# Mutating a minibinder against ribosomal protein bL19

Our target was the bacterial large ribosomal subunit protein bL19.

Target sequence: MDHLVKIIEKKYEKKEIPDFRPGDTVRVHVKVIEGDRERTQVFEGIVIAKRGSGINKTFTVRRIGSHGVGVERIFPVHSPVVEKIEVVRKGKVRRAKLYYLRNVRGKIRIKERRD

Starting binder: SSEFVEAVLTIFLIAYKRFLERHGGNSEFTFDEFLDSVDKEEFAELVRETLKERGMIDIEPWVDFFLEILEEVRNR

The predicted pose of the binder on its target:
Amino acid sequence: MDHLVKIIEKKYEKKEIPDFRPGDTVRVHVKVIEGDRERTQVFEGIVIAKRGSGINKTFTVRRIGSHGVGVERIFPVHSPVVEKIEVVRKGKVRRAKLYYLRNVRGKIRIKERRD
Amino acid sequence: SSEFVEAVLTIFLIAYKRFLERHGGNSEFTFDEFLDSVDKEEFAELVRETLKERGMIDIEPWVDFFLEILEEVRNR
């Protein structure tokens, strides 16, 4: 038991998860296997939802891709393939869920917050 | 921190409980004996079932993660 707990703690200590909120712009670094190589793919966008608790905790990131098409991904916060989460802009919002952003045409306008 | 550690430990304990249920429910087989001796393929199946029942997504990277921990436990 104690040995198992220490191993788990060690793996957790290597992974620093920032305090991020809906409305923040994040860069999610995801491990991807392509053929026989590993590489890191970065998915950058606005956090539009956080859901769940504990090991089931997830967050949804939305970005506008090529040709103006919306792209969303759901990431488990603690997933072994999520190597790093960076907050690159802190957004000021009034809601915990930002699903309305799916219907926004054009530039998304979220004011920056200073905390 | 403690939330993640507790969750991971909980998955190990549920896998152990399921192992006991499959093998007659005998409490004489301890958790430490389970960790030291369970077949890796069976352990992976127990973890996979546990993660699916809990509604987790992207299960296979998690299964690999739990297998890695099991191997590290065995290499003390």
């Amino acid at each position: 038991m104690d040995h198992l707990v220490k191993i788990i703690e060690k793996k957790y200590e290597k992974k620093e998860i920032p305090d991020f909120r809906p409305g923040d712009t994040v860069r999610v670094h995801v491990k991807v296997i392509e053929g026989d190589r590993e590489r890191t793919q970065v998915f950058e966008g606005i956090v539009i939802a956080k859901r769940g608790s504990g090991i089931n905790k997830t967050f949804t990131v939305r970005r506008i891709g090529s040709h103006g098409v919306g792209v969303e991904r759901i990431f488990p916060v603690h997933s072994p393939v999520v190597e790093k989460i960076e907050v690159v802009r802190k957004g000021k919002v009034r809601r915990a869920k930002l699903y309305y952003l799916r219907n926004v045409r054009g530039k998304i306008r979220i004011k920056e917050r200073r905390d | 921190s403690s939330e993640f550690v507790e969750a991971v430990l909980t998955i190990f304990l549920i896998a152990y409980k399921r192992f006991l249920e499959r093998h007659g429910g005998n409490s004489e087989f301890t958790f430490d004996e389970f960790l030291d001796s369970v077949d890796k393929e069976e352990f992976a199946e127990l973890v996979r079932e546990t993660l699916k029942e809990r509604g987790m997504i992207d299960i296979e990277p998690w299964v690999d993660f739990f297998l890695e921990i099991l191997e590290e436990v065995r290499n003390r």

Every structure and every change in binding described here came from prediction, not from measurement.

## W62→Y/E72→K

We began with binder W62, which lay against target I55, H78, S79 and P80, and binder E72, which touched target I7 and formed a salt bridge with K11. The W62→Y/E72→K mutant was predicted to bind less avidly than the starting design, which remained our incumbent. The smaller ring lost target H78, and the charge reversal broke the salt bridge. Either could have been responsible.

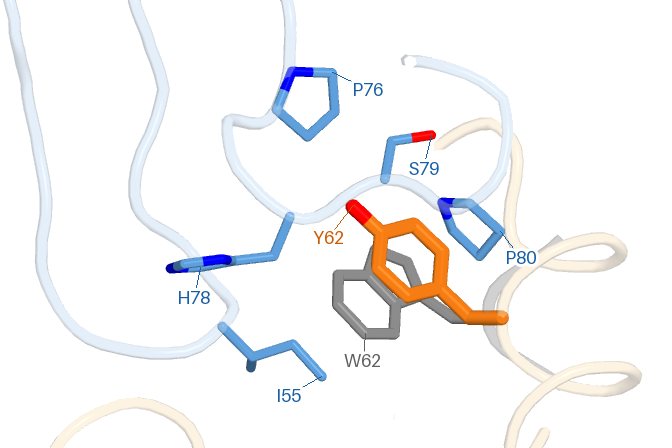
W62→Y, with the old side chain gray, the new one orange, and target I55, P76, H78, S79 and P80 blue. In every panel, a dashed line is a polar contact in that particular model; the text counts only contacts that most of the models share.

## F4→Y/I57→M

Binder F4, in helix 1, met target Y12 and H78, while binder I57, in a loop, met target I74 and P76. With F4→Y/I57→M, predicted engagement was enhanced, and this mutant became the incumbent. Tyrosine additionally reached target I8, methionine kept both of isoleucine's partners, and binder D58 gained a hydrogen bond to target S79. Both mutations may have contributed to a closer fit.

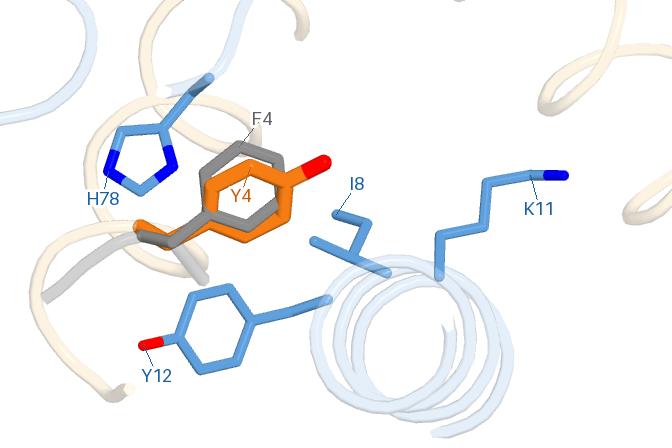
F4→Y beside target I8, K11, Y12 and H78.

## Y4→T/M57→L

Binder Y4 now spanned target I8, Y12 and H78, and binder M57 rested on target I74 and P76. The Y4→T/M57→L mutant's computed affinity decreased. Leucine kept the loop's partners, while threonine hydrogen-bonded to target H78 but lost I8. That bond was probably a poor exchange for a broad aromatic surface.

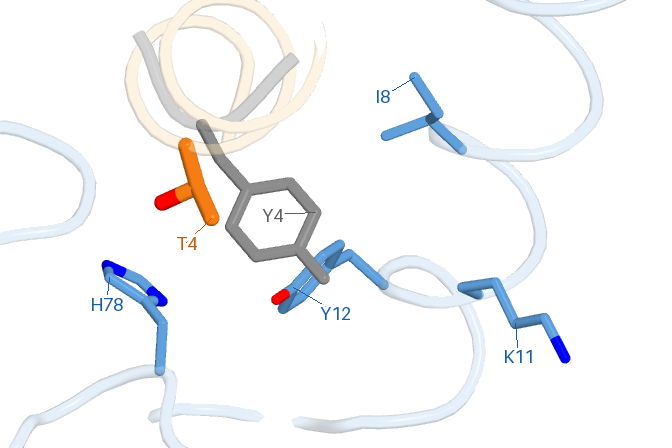
Y4→T beside target I8, K11, Y12 and H78.

## L35→V/V73→S

Binder L35, in helix 2, only grazed target L4, whereas binder V73, in helix 4, sat against target L4 and I7. When L35→V/V73→S was applied, modelled binding stayed about flat, and the incumbent stood. Both new side chains merely brushed the target. However, binder L9 and I69 picked up contacts on the same hydrophobic patch, perhaps compensating.

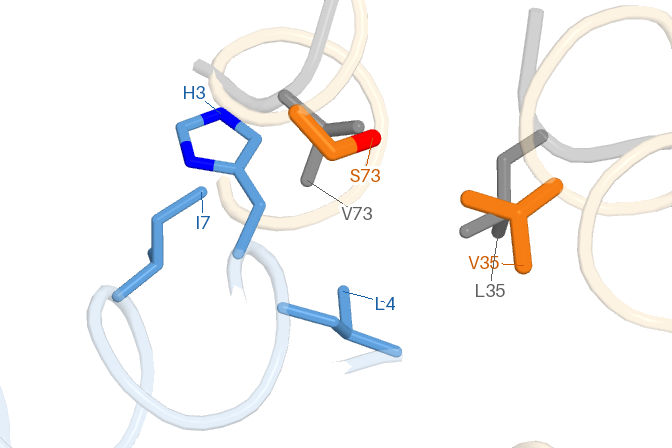
L35→V/V73→S near target H3, L4 and I7.

## Y4→F/R74→Q

Here binder Y4, lying across target I8, Y12 and H78, changed along with R74, a helix 4 residue with no lasting target contact. The Y4→F/R74→Q mutant was expected to bind less avidly than the incumbent. Phenylalanine kept all of tyrosine's partners, so the contacts offered no explanation. The hydroxyl may have mattered, though an indirect effect of R74→Q remained possible.

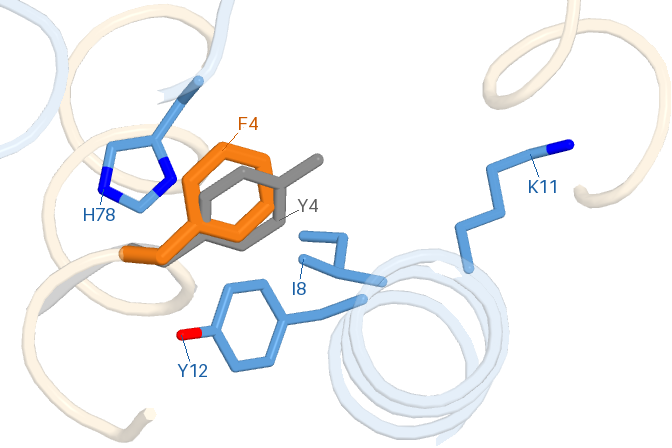
Y4→F among target I8, K11, Y12 and H78.

## Y4→R/E68→N

This mutant replaced both the binder's ring over target I8, Y12 and H78 and its helix 4 glutamate, which paired with target K11. With Y4→R/E68→N, engagement was predicted to be impaired. Arginine traded target I8 for I17, asparagine made a hydrogen bond in place of the salt bridge, and binder E3 released target G54. Losing either the ring or the charge pair could have hurt.

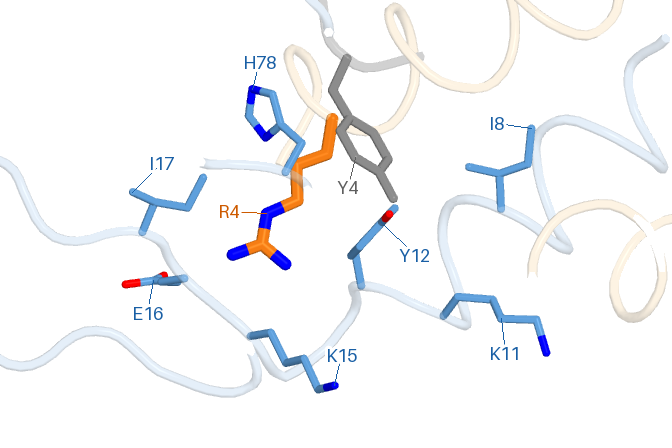
Y4→R with nearby target residues, including I8, Y12, I17 and H78.

## Y4→F/M57→L

Next came conservative mutations at binder Y4, which touched target I8, Y12 and H78, and binder M57, which touched target I74 and P76. The Y4→F/M57→L mutant's predicted affinity fell. This time phenylalanine lost target I8, and leucine lost I74, suggesting thinner hydrophobic coverage at both sites.

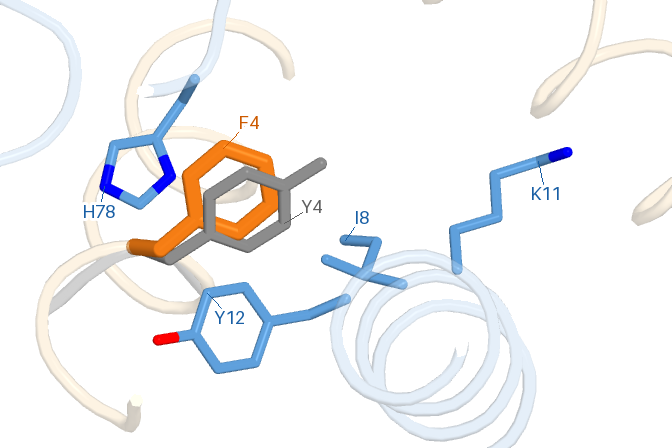
Y4→F with target I8, K11, Y12 and H78.

## P61→A/I69→T

In the binder's helix 4, P61 contacted target V81, and I69 contacted target I7. Once P61→A/I69→T was applied, computed binding went up, giving us a new incumbent. Alanine settled against target P80 and threonine against K11. Binder D58 now covered target V81, although binder M57 lost target I74. The helix may have seated itself better, but neither mutation could be credited alone.

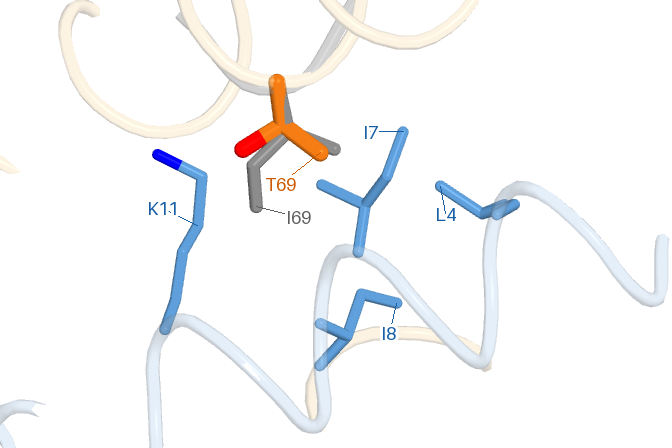
I69→T near target L4, I7, I8 and K11.

## S1→F/D32→F

At the binder's N-terminus, the S1 backbone hydrogen-bonded to target Y12, and in helix 2, D32 bonded to the backbone of target M1. The S1→F/D32→F mutant was predicted to hold the target less avidly than the incumbent. Each phenylalanine touched the old partner, but both hydrogen bonds vanished. Nonpolar bulk apparently could not replace them.

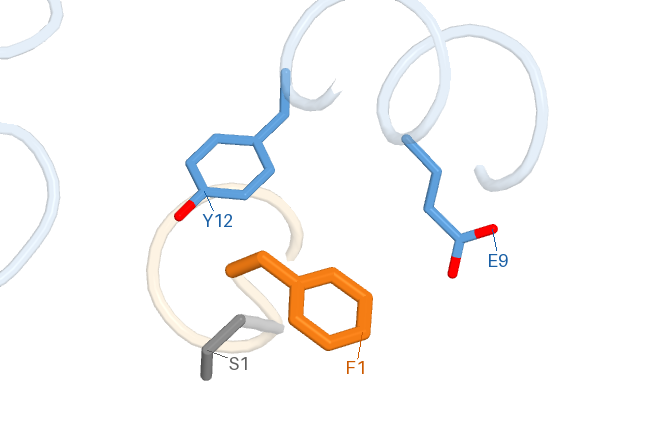
S1→F beside target E9 and Y12.

## E68→D/R76→H

Toward the binder's other end, E68 by now only skimmed target K11, as R76 did target H3. With E68→D/R76→H, modelled engagement was roughly preserved, and the incumbent stayed. Aspartate remained marginal, while histidine made firmer contact with target H3. These peripheral positions probably contributed little.

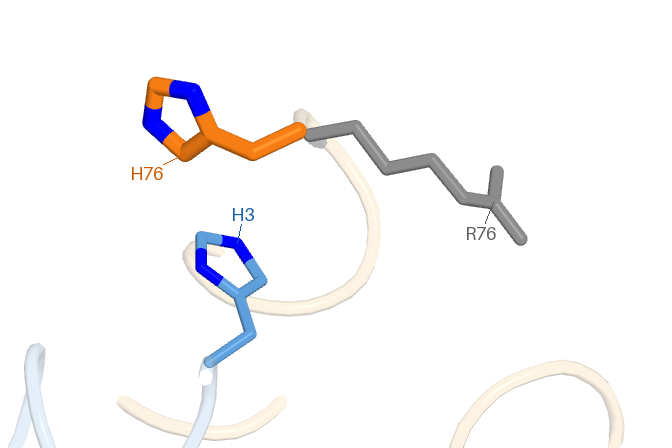
R76→H beside target H3.

## Y4→S/V5→I

Back in helix 1, binder Y4 covered target I8, Y12 and H78, and its neighbour V5 met target I8 and E9. The Y4→S/V5→I mutant's computed affinity decreased sharply. Isoleucine kept valine's partners, serine hydrogen-bonded to target H78 but lost I8, and binder A61 slipped off target P80. Removal of the ring seemed the likelier cause.

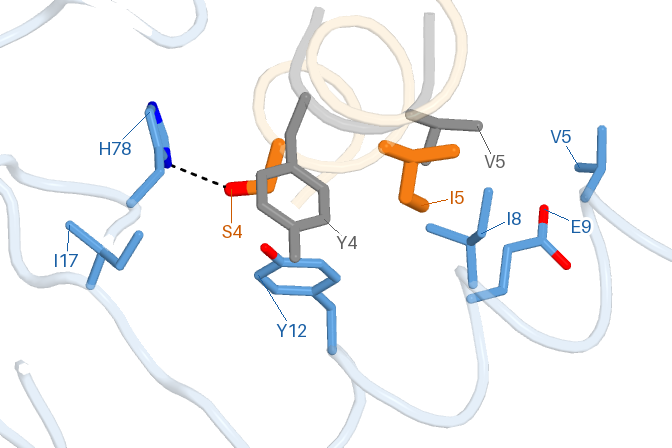
Y4→S/V5→I among target V5, I8, E9, Y12, I17 and H78.

## A61→N/W62→Y

Binder A61 touched target P80, and the adjacent W62 spanned target I55, H78, S79 and P80. When A61→N/W62→Y was applied, predicted binding went down steeply. Yet asparagine added target V81, which binder D58 lost, and tyrosine kept tryptophan's partners while hydrogen-bonding to the target's S79 backbone. The contacts hardly explained the drop, though both mutants carrying W62→Y hinted that the larger ring mattered.

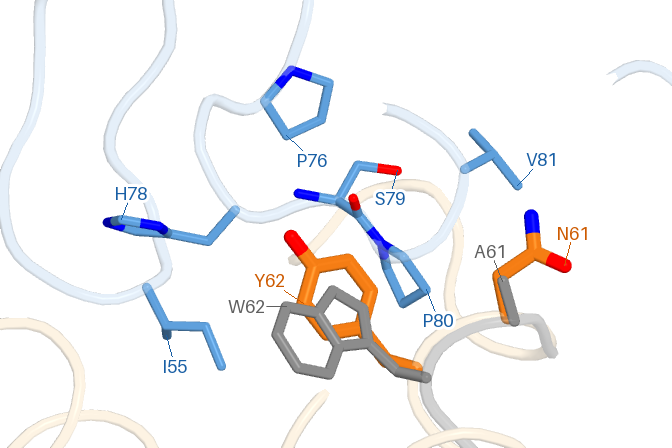
A61→N/W62→Y with target I55, P76, H78, S79, P80 and V81.

## E3→M/Y4→T

Binder E3 hydrogen-bonded to the backbone of target G54, next to where binder Y4 met target I8, Y12 and H78. The E3→M/Y4→T mutant was expected to bind less avidly than the incumbent. Methionine found no stable partner, and threonine again bonded to target H78 while losing I8. Both the polar anchor and the ring were plausibly missed.

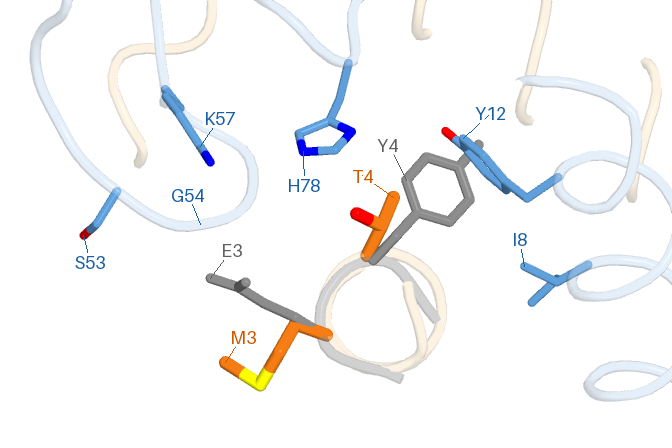
E3→M/Y4→T near target I8, Y12, S53, G54, K57 and H78.

## Y4→D/A61→E

Acids now replaced binder Y4, on target I8, Y12 and H78, and binder A61, on target P80. With Y4→D/A61→E, predicted engagement was severely impaired. Aspartate hydrogen-bonded to target H78 but lost I8, glutamate moved from target P80 to V81, and binder E3 left target G54. Stripping water from charges beside these largely nonpolar surfaces was probably costly.

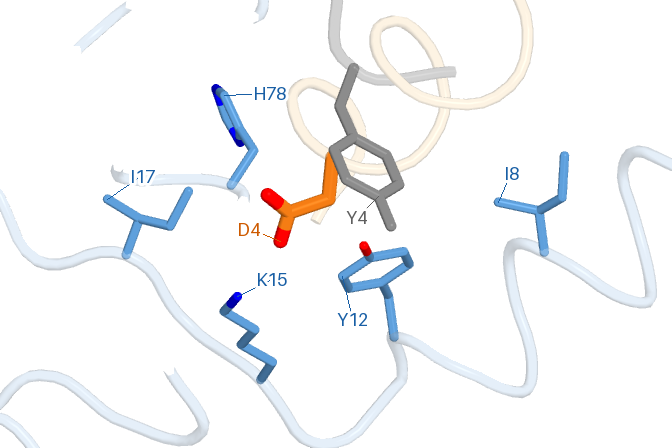
Y4→D among target I8, Y12, K15, I17 and H78.

## M57→D/D58→S

In the binder's loop, M57 leaned on target P76, while D58 hydrogen-bonded to target S79 and touched V81. The M57→D/D58→S mutant's modelled affinity decreased. The new aspartate made no persistent contact, and serine only grazed target S79 and V81. A charge likely suited the proline surface poorly, and serine may have been too short to keep the bond.

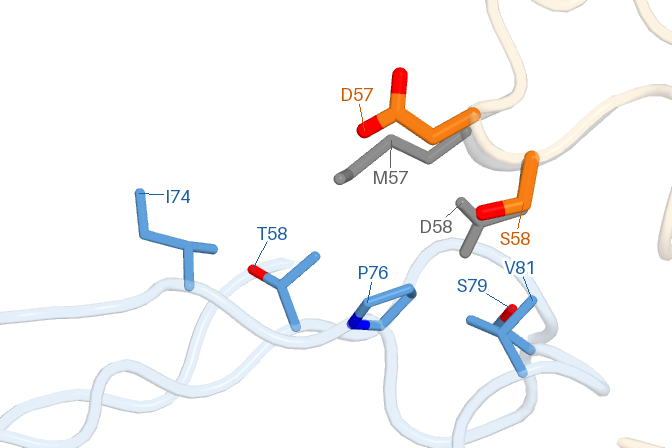
M57→D/D58→S near target T58, I74, P76, S79 and V81.

## Y4→Q/L9→R

Along helix 1, binder Y4 engaged target I8, Y12 and H78, and binder L9 engaged target M1 and L4. When Y4→Q/L9→R was applied, computed binding dropped greatly. Glutamine hydrogen-bonded to target H78 but lost I8, and arginine abandoned target M1 and L4 for V5. The binder's hydrophobic grip had probably loosened in both places.

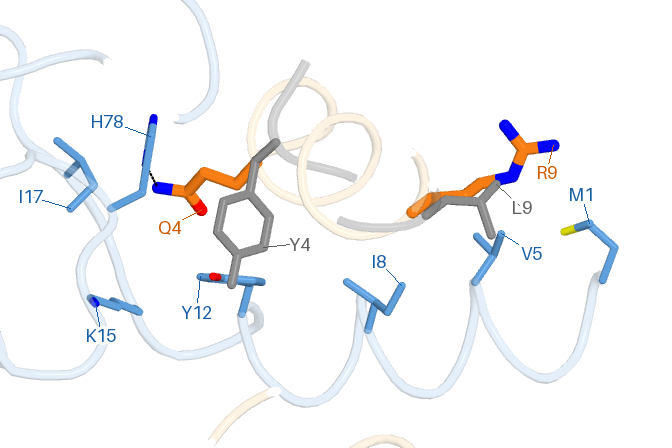
Y4→Q/L9→R with target residues including M1, V5, I8, Y12 and H78.

## A7→G/V47→A

Binder A7, in helix 1, touched target I55, while binder V47, in helix 3, had no regular target partner. The A7→G/V47→A mutant was predicted to bind more avidly than the incumbent, and replaced it. Glycine scarcely reached target I55, and the new alanine stayed off the interface. However, binder E3 exchanged its hydrogen bond to target G54 for one to H78 and a salt bridge with K57. Trimming either side chain may have let helix 1 shift.

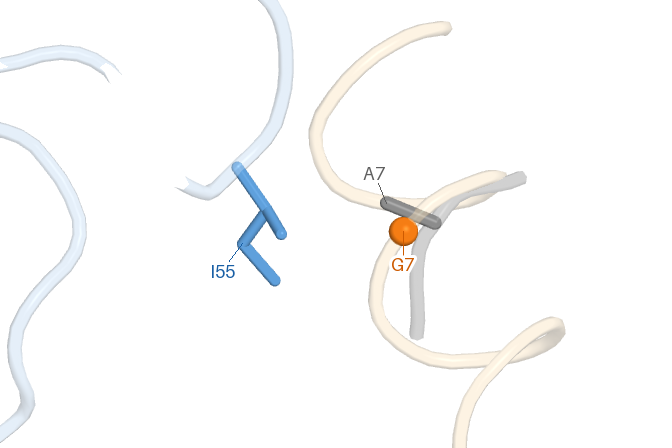
A7→G beside target I55.

## The resulting design and what bL19 wanted

That incumbent was the best overall. It carried F4→Y/A7→G/V47→A/I57→M/P61→A/I69→T, had a confidently modelled interface, and was predicted to bind far better than the starting design.

Final binder: SSEYVEGVLTIFLIAYKRFLERHGGNSEFTFDEFLDSVDKEEFAELARETLKERGMMDIEAWVDFFLETLEEVRNR

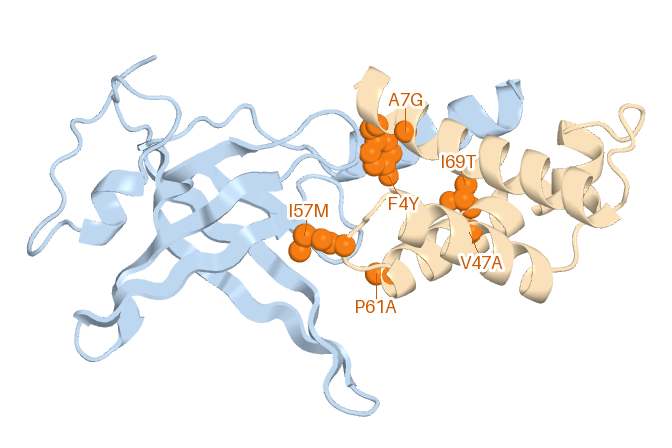
The whole final complex, with the target pale blue, the binder pale orange, and side chains that differ from the start as orange spheres.

So what did the predictions favor? Most consistently, they favored tyrosine at binder position 4, across target I8, Y12 and H78. Every mutant that replaced it fared worse, even with a new hydrogen bond to H78, though each carried a second mutation. They also favored tryptophan at 62 against target I55 and the H78–P80 loop, methionine at 57 on target P76, and leucine at 9 on the target's N-terminal helix.

Around that hydrophobic centre, the preferred design held polar anchors: binder E3 with target K57 and H78, binder D32 with the target's M1 backbone, binder D58 with target S79, and binder E72 with target K11. Smaller residues were favored as pairs at binder positions 61 and 69 and at 7 and 47, while 35, 73 and 76 tolerated the mutations tried.

The predictions argued against losing the ring at binder position 4, shrinking it at 62, putting charges at 9, 57 or 61, reversing the charge at 72, and trading polar anchors for nonpolar bulk.